Minibinder mutations against a DUF4325 domain-containing protein

The starting design was a 73-residue helical minibinder that rested its first and third helices on a DUF4325 domain-containing protein from Pseudomonadota. All structures and binding effects described here were computed, and none was measured in a laboratory.

Target sequence: MNSQQPKDKQLSVADDFSPFPAGRFHDDGEFNGTRFREDFLVPALQALEPAGHLIVTFEGVAGLGSSFLDEAFGGLVRVDGYSKERLDECLEISAGADHELDDFVELALRYIQRAAEG

Starting binder sequence: QRRLYRRQKRRIAKYVQELYERIAKRGKVPRSELDRKRKEFEKVLDSDDDDEPQVSKLARAAQEIIALYRAQQ

Computed backbone of the complex, before any changes:
């Protein structure tokens, strides 16, 4: 199927979840990394069409903690069994126009890599 | 990593200031409650720590303020 828009899914941390995500587990607050992974990331990945991509944007988020990112994204590998290769094919993480968030995109990708290593 | 966390603290503080101004302008939240939550946030912000636990604590304090915004009638 050429030239038609793919069935990519968009997920906005700021708009769909919280502009202030924080913490790893449910006891760390309502907008924690486990909740984001279980209630938003995994369902969106599971609903992808073949060759579809999930685009997760950090645009609009005020700040992102390392525990949040590790649990949300590293947890995809550790808990939900995604391979790094599969995530490279179907998951894109973006800062949008907010280049101050580029470091957090890199950190999220780093946590996926570390989880894949072992 | 301290540079990263210091930048995060600044971003959260700027966002909270804008949110406070928006809530106050709408006038639907008791000013005393808004100011109390803002003071609690500023107390957390005054820490000299630039690490992940401090950023998380600050984000949770910010969540209390945005909850006031979402609870407006």
């Amino acid at each position: 199927m050429n030239s038609q828009q793919p069935k990519d899914k968009q997920l906005s941390v700021a708009d769909d979840f919280s502009p202030f995500p924080a913490g790893r587990f449910h006891d760390d607050g309502e907008f924690n990394g486990t909740r984001f992974r279980e209630d938003f990331l995994v369902p969106a990945l599971q609903a992808l069409e073949p060759a579809g991509h999930l685009i997760v944007t950090f645009e609009g988020v005020a700040g992102l903690g390392s525990s949040f990112l590790d649990e949300a994204f590293g947890g995809l590998v550790r808990v939900d069994g995604y391979s790094k290769e599969r995530l490279d094919e179907c998951l894109e993480i973006s800062a949008g126009a907010d280049h101050e968030l580029d470091d957090f995109v890199e950190l999220a990708l780093r946590y996926i890599q570390r989880a894949a290593e072992g | 990593q301290r540079r990263l966390y210091r930048r995060q603290k600044r971003r959260i503080a700027k966002y909270v200031q804008e949110l406070y101004e928006r809530i106050a302008k709408r006038g639907k939240v008791p000013r005393s409650e808004l100011d109390r939550k803002r003071k609690e946030f500023e107390k957390v912000l005054d820490s000299d720590d630039d690490d992940e636990p401090q950023v998380s604590k600050l984000a949770r304090a910010a969540q209390e303020i945005i909850a006031l915004y979402r609870a407006q009638q």

Binder residues Ile12, Tyr15 and Val16 on helix 1, and Ala59, Ala62 and Ile66 on helix 3, gathered around Phe20 in a target loop. Further along helix 1, Arg7 and Arg11 paired with the target's acidic Asp98, Glu100 and Asp103, while Leu4 and Gln8 lay against its Phe104. On helix 3, Glu52 met the target's Gly65, Ser66 and Ser67. Each step below was compared with the parent sequence, meaning the best design up to that point, and all mutations were in the binder.

Step 1. I66Y, on helix 3, was predicted to strengthen binding and entered the parent sequence. Tyrosine packed against the target's Pro19 and Phe20, as isoleucine had, and its flat ring may have covered these cyclic side chains better. Nearby, binder Gln63 traded a hydrogen bond to the target's Phe20 backbone for one to Ser18.

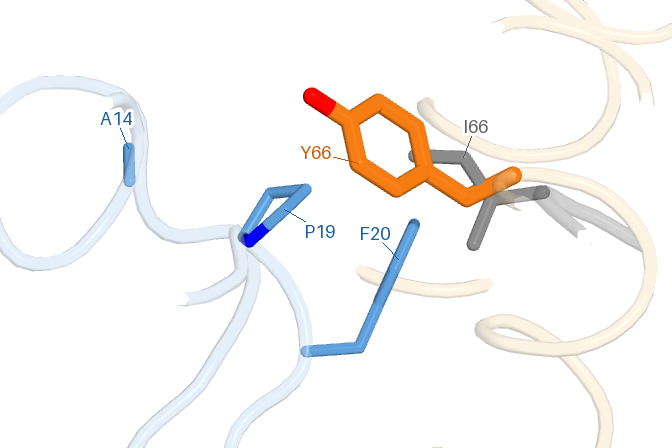
I66Y beside target Ala14, Pro19 and Phe20, with the old side chain in gray, the new one in orange and target residues in blue. The close-ups each come from a single predicted structure, whose polar contacts are dashed; the text goes by what most predictions agree on, which may be fewer bonds.

Step 2. R11K, on helix 1, was strongly disfavored by the calculation and was dropped. Arginine had hydrogen-bonded to the backbone of target Val61 and Ala62, packed against Ala62 and Leu101, and formed salt bridges with Asp98 and Glu100. Lysine kept only the Glu100 bridge, and binder Glu52 also lost a hydrogen bond to target Ser67. Positive charge alone was evidently no substitute for the way arginine filled this site.

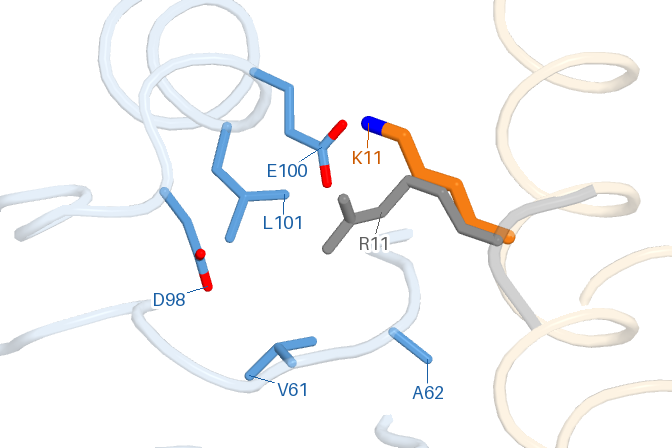
R11K with target Val61, Ala62, Asp98, Glu100 and Leu101.

Step 3. With Y15W on helix 1, the design was predicted to bind far more weakly, so Tyr15 stayed. Tryptophan retained tyrosine's contacts with target Pro19, Phe20 and Ala62 and even reached Gly60. The contacts did not explain the loss, although the larger ring system may have fitted poorly between the two target loops.

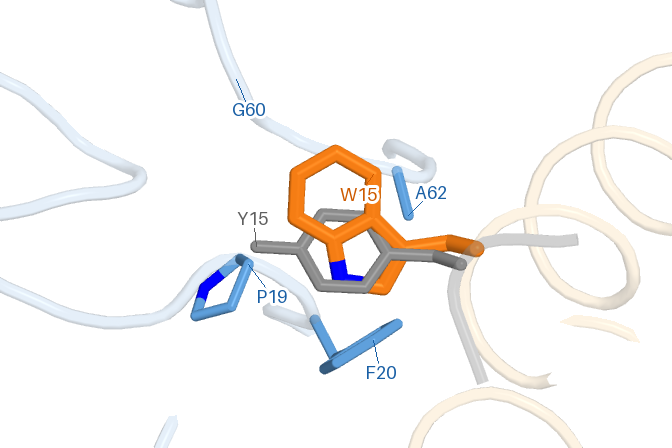
Y15W among target Pro19, Phe20, Gly60 and Ala62.

Step 4. A62R, on helix 3, underperformed badly in silico and was discarded. The binder's alanine had sat against target Phe20, whereas the arginine variant could not be placed reliably on the target. A long, charged side chain probably could not be accommodated where a methyl group had met the ring.

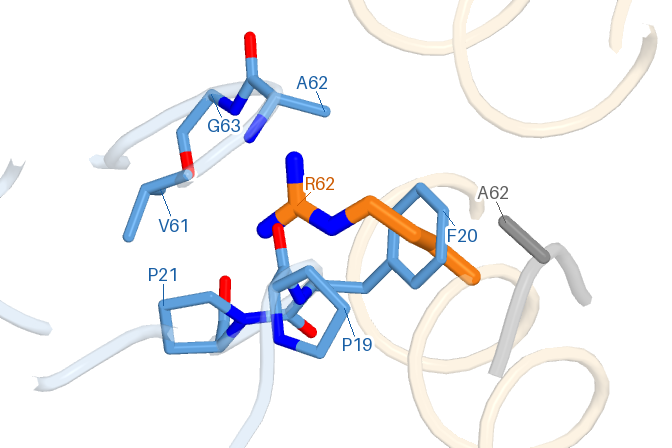
The A62R variant laid onto the earlier design's pose, with target Pro19 to Pro21 and Val61 to Gly63.

Step 5. R11Y and I12W, made together on helix 1, were far inferior by the score, and neither was kept. Arg11 had bridged the target's Asp98 and Glu100, and Ile12 had packed against its Phe20 and Ala62. With both replaced, the binding geometry was uncertain. The aromatic rings may have crowded the interface, but their separate effects were unknown.

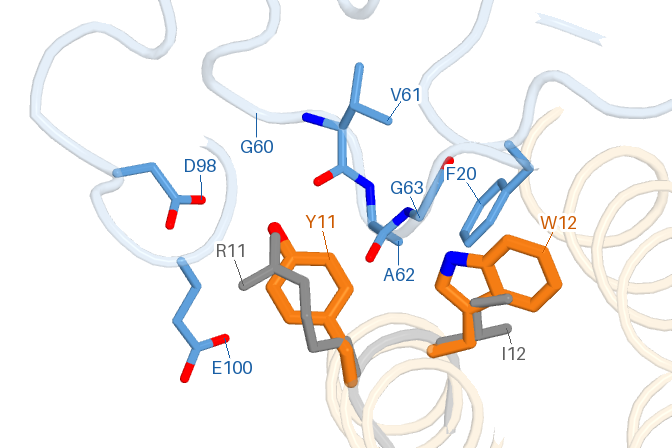
The R11Y and I12W variant laid onto the earlier design's pose, near target Phe20, Gly60 to Gly63, Asp98 and Glu100.

Step 6. Pairing I12W with Y15D on helix 1 was predicted to weaken binding severely, leaving the parent sequence unchanged. Both original residues had packed on target Phe20 and Ala62, and the variant yielded no dependable model of the complex. Extra bulk at position 12 or a carboxylate in the nonpolar patch at position 15 could have been responsible.

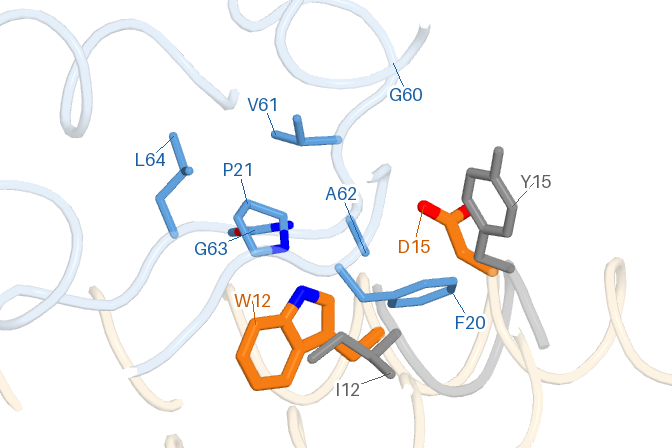
I12W and Y15D with target Phe20, Pro21 and Gly60 to Leu64.

Step 7. The helix 3 mutations E52Q and Q63M were disfavored by the calculation and set aside. Glu52 had hydrogen-bonded to target Ser66 and Ser67, including their backbone, but glutamine lay against Gly23 instead. Met63 packed on target Phe20 and Phe31 without the former bond to Ser18. Elsewhere, binder Ser56 gained a hydrogen bond to the target's Asp28 backbone, while Gln8 lost its hold on Leu64 and Phe104. This suggested a shifted pose, which could not be assigned to either mutation alone.

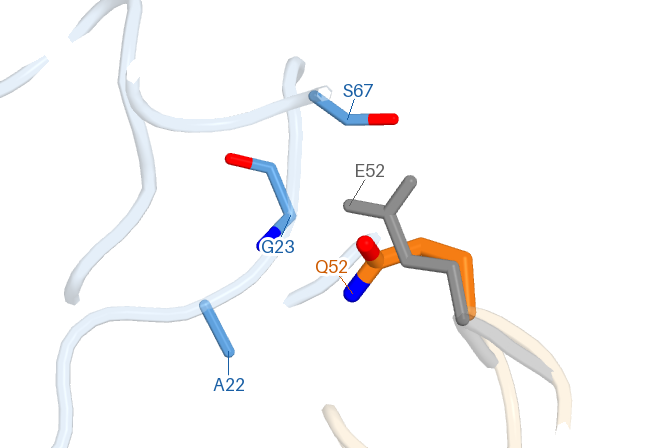
E52Q near target Ala22, Gly23 and Ser67, with the old binder laid onto the new pose.

Step 8. A62D, on helix 3, proved far inferior by the score and was not retained. Alanine's contact with target Phe20 gave way to a complex that could not be modelled with confidence. Since charges of both signs had now fared poorly here, the site probably called for something small and nonpolar.

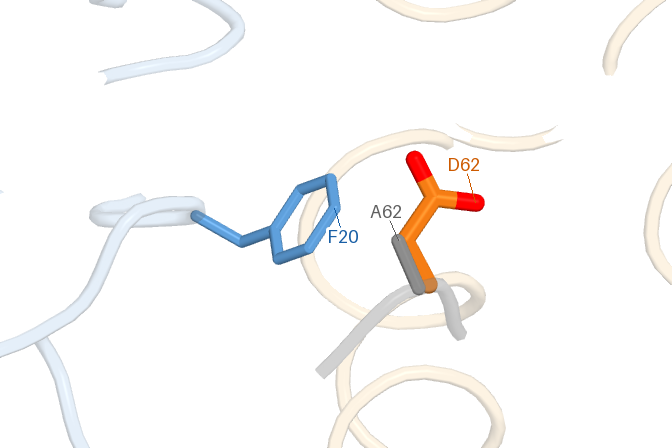
A62D next to target Phe20.

Step 9. L4R on helix 1 and Q63N on helix 3 together outperformed the parent sequence in silico, and both were carried forward. Arg4 made no consistent contact where leucine had touched target Phe104, and binder Arg7 lost its salt bridge to Asp103. Asn63 kept glutamine's interactions with target Ser18 and Phe31, adding packing against Phe20 and a hydrogen bond to its backbone. Binder Tyr15 and Tyr66 also reached target Val61 and Ser18, respectively. The shorter amide may have seated the loop more snugly, though neither mutation was tested alone.

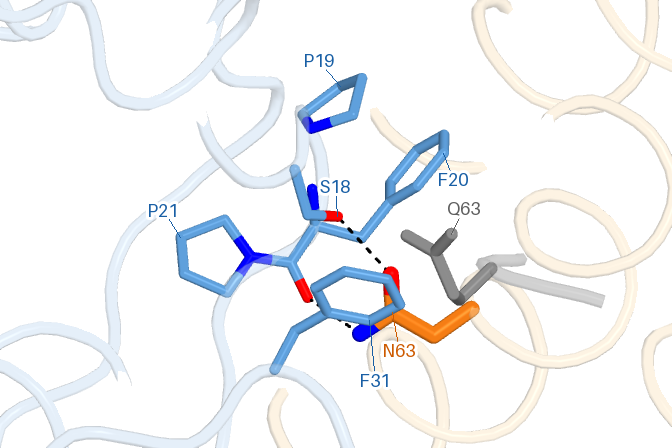
Q63N with target Ser18, Pro19, Phe20, Pro21 and Phe31.

Step 10. A62L combined with A67P, both on helix 3, was predicted to bind much more weakly and was abandoned. Binder Ala62 had touched target Phe20, Ala67 had made no lasting contact, and the variant had no trustworthy docked position. Leucine may have been too large, but proline tends to disrupt helices and could equally have caused the loss.

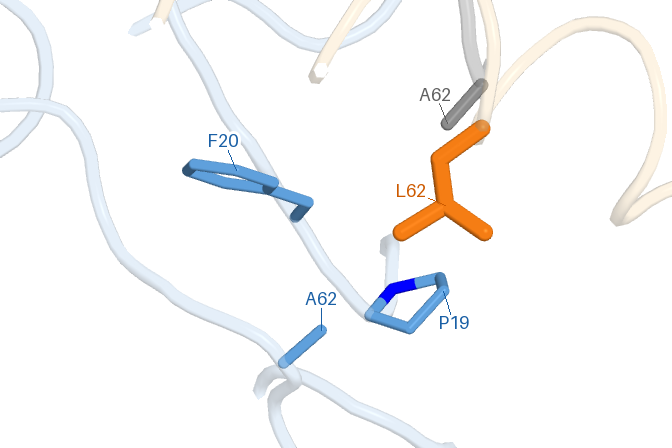
A62L beside target Pro19, Phe20 and Ala62.

Step 11. R11M, on helix 1, was about level with the parent sequence by the score, and Arg11 remained. Methionine gave up the salt bridges and backbone hydrogen bonds but still packed against target Ala62, while binder Gln8 gained contact with Gly63. Charge was therefore dispensable here in this background. Packing on target Ala62, which arginine and methionine shared and lysine had lacked, may have mattered more.

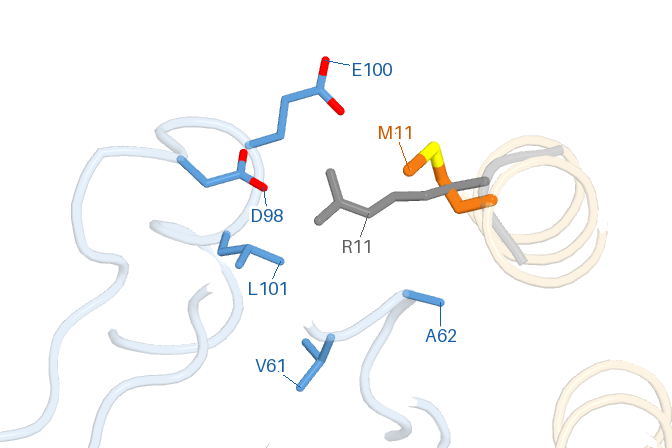
R11M with target Val61, Ala62, Asp98, Glu100 and Leu101.

Step 12. A59S and R60T, on helix 3, left predicted binding essentially unchanged and were not adopted. Serine packed against target Phe20 just as alanine had, consistent with their similar size. Arg60 had only grazed target Asp28, and threonine was similarly distant from Ala22 and Asp28, so little was exchanged.

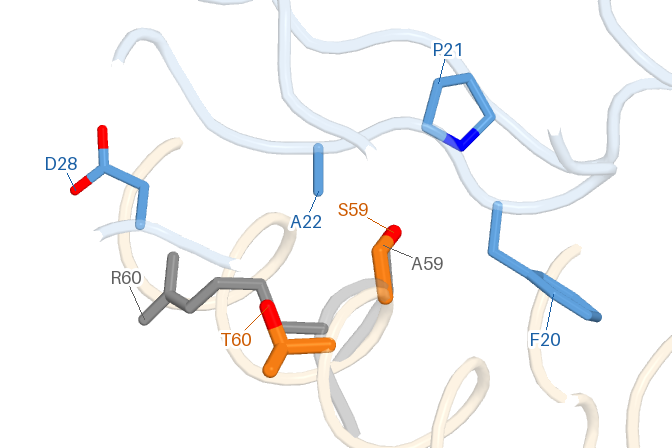
A59S and R60T near target Phe20, Pro21, Ala22 and Asp28.

Step 13. Q8M, on helix 1, was favored by the calculation and joined the parent sequence. Glutamine had by then touched only target Phe104, whereas methionine also packed against Gly63 and Leu64. A flexible, nonpolar chain plausibly suited this hydrophobic patch better than an amide. Binder Arg4 also settled against Phe104, and Arg7 recovered its salt bridge with target Asp103.

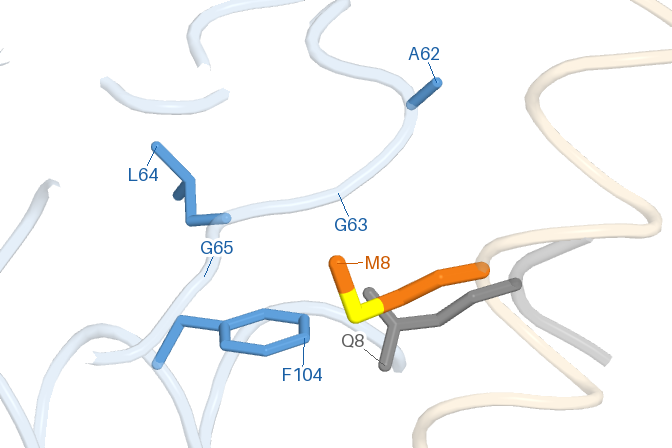
Q8M among target Ala62, Gly63, Leu64, Gly65 and Phe104.

Step 14. R60Y, on helix 3, performed about the same in silico, so the parent sequence stood. Arginine had merely brushed target Asp28 and Gly29, while tyrosine packed on Ala22, Gly23 and Asp28. Losses on helix 1 may have offset this, as Arg4, Arg7 and Met8 parted from target Phe104, Asp103 and Leu64, respectively.

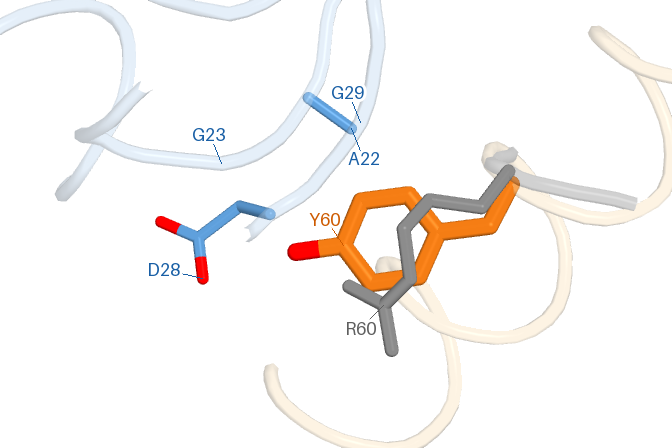
R60Y against target Ala22, Gly23, Asp28 and Gly29.

Step 15. E52S, on helix 3, was predicted to weaken binding and was rejected. Glutamate had packed on target Gly65 and Ser66 and hydrogen-bonded to Ser66 and Ser67, but serine scarcely reached Ser66. Binder Leu19 gained contact with target Phe20, and Arg7 lost its bridge to Asp103. Taken with the Gln52 variant, this suggested that both reach and charge helped, since a carboxylate suits the free backbone NH groups at the start of a helix.

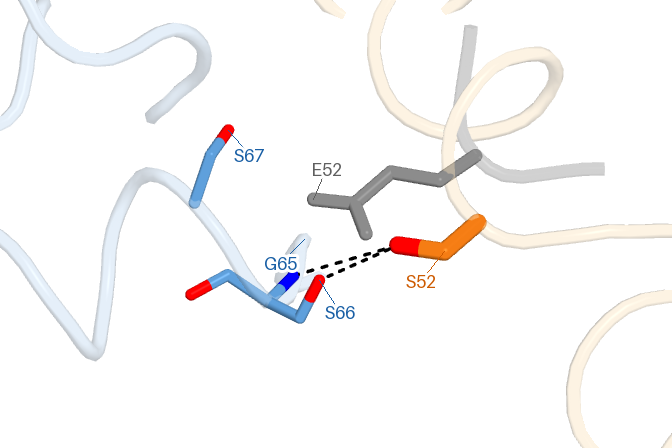
E52S facing target Gly65, Ser66 and Ser67.

Step 16. R60N, on helix 3, was superior by the score and became part of the parent sequence. In place of arginine's glancing contact with target Asp28 and Gly29, asparagine hydrogen-bonded to the Asp28 backbone. Neither threonine nor tyrosine had made this bond, so a short amide of suitable geometry was the likely advantage.

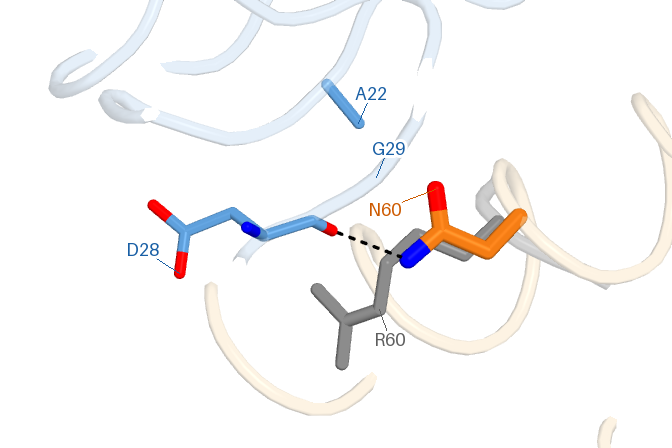
R60N near target Ala22, Asp28 and Gly29.

Step 17. Q54G and S56Q, on helix 3, made no clear difference to predicted binding and were left out. Position 54 stayed clear of the target with either residue. Ser56 had just skimmed target Ala22 and Gly23, whereas glutamine packed on them and hydrogen-bonded to the Asp28 backbone. Any benefit may have been cancelled by glycine's low helix propensity or by binder Arg7 losing target Glu100 and Asp103.

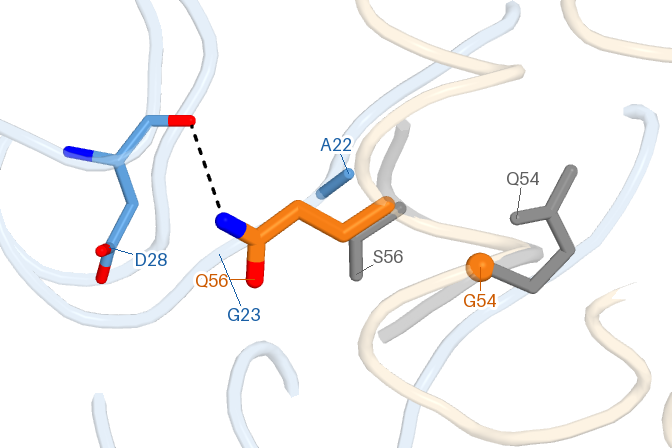
S56Q and Q54G, with target Ala22, Gly23 and Asp28.

The best design overall was that of step 16, carrying L4R, Q8M, R60N, Q63N and I66Y. It was predicted to bind far more tightly than the starting design, and its interface was modelled with confidence.

Final binder sequence: QRRRYRRMKRRIAKYVQELYERIAKRGKVPRSELDRKRKEFEKVLDSDDDDEPQVSKLANAANEIYALYRAQQ

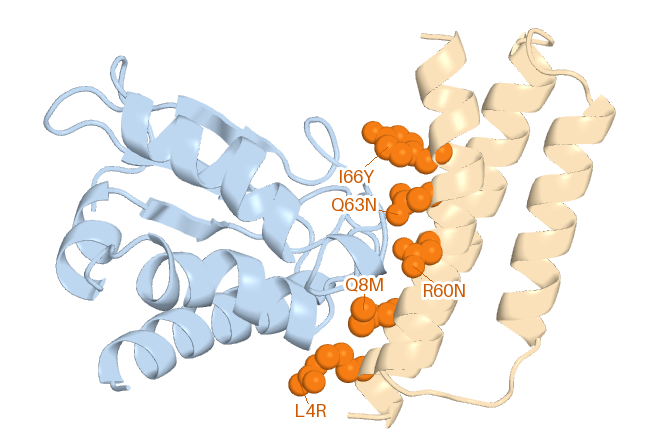
The final complex, with the target in pale blue, the binder in pale orange and side chains that differ from the start as orange spheres.

The predictions favored a close, largely nonpolar enclosure of target Phe20, built from binder Ile12, Tyr15, Val16, Tyr66 and small residues at positions 59 and 62. They also favored methionine at position 8 against target Leu64 and Phe104, and a long side chain at position 11, arginine or methionine, that packed on target Ala62. The preferred polar contacts reached the target's backbone: Glu52 at Ser66 and Ser67, Asn60 at Asp28, and Asn63, introduced alongside Arg4, at Phe20. Binder Arg4 and Arg7 complemented target Asp103.

The calculations argued against tryptophan at position 15, lysine at 11, charged residues at 62 and loss of the glutamate at 52. Tryptophan at 12, leucine at 62 and proline at 67 were suspect, though seen only in disfavored pairs. Added contact around target Ala22 and Gly23 brought no predicted gain by itself.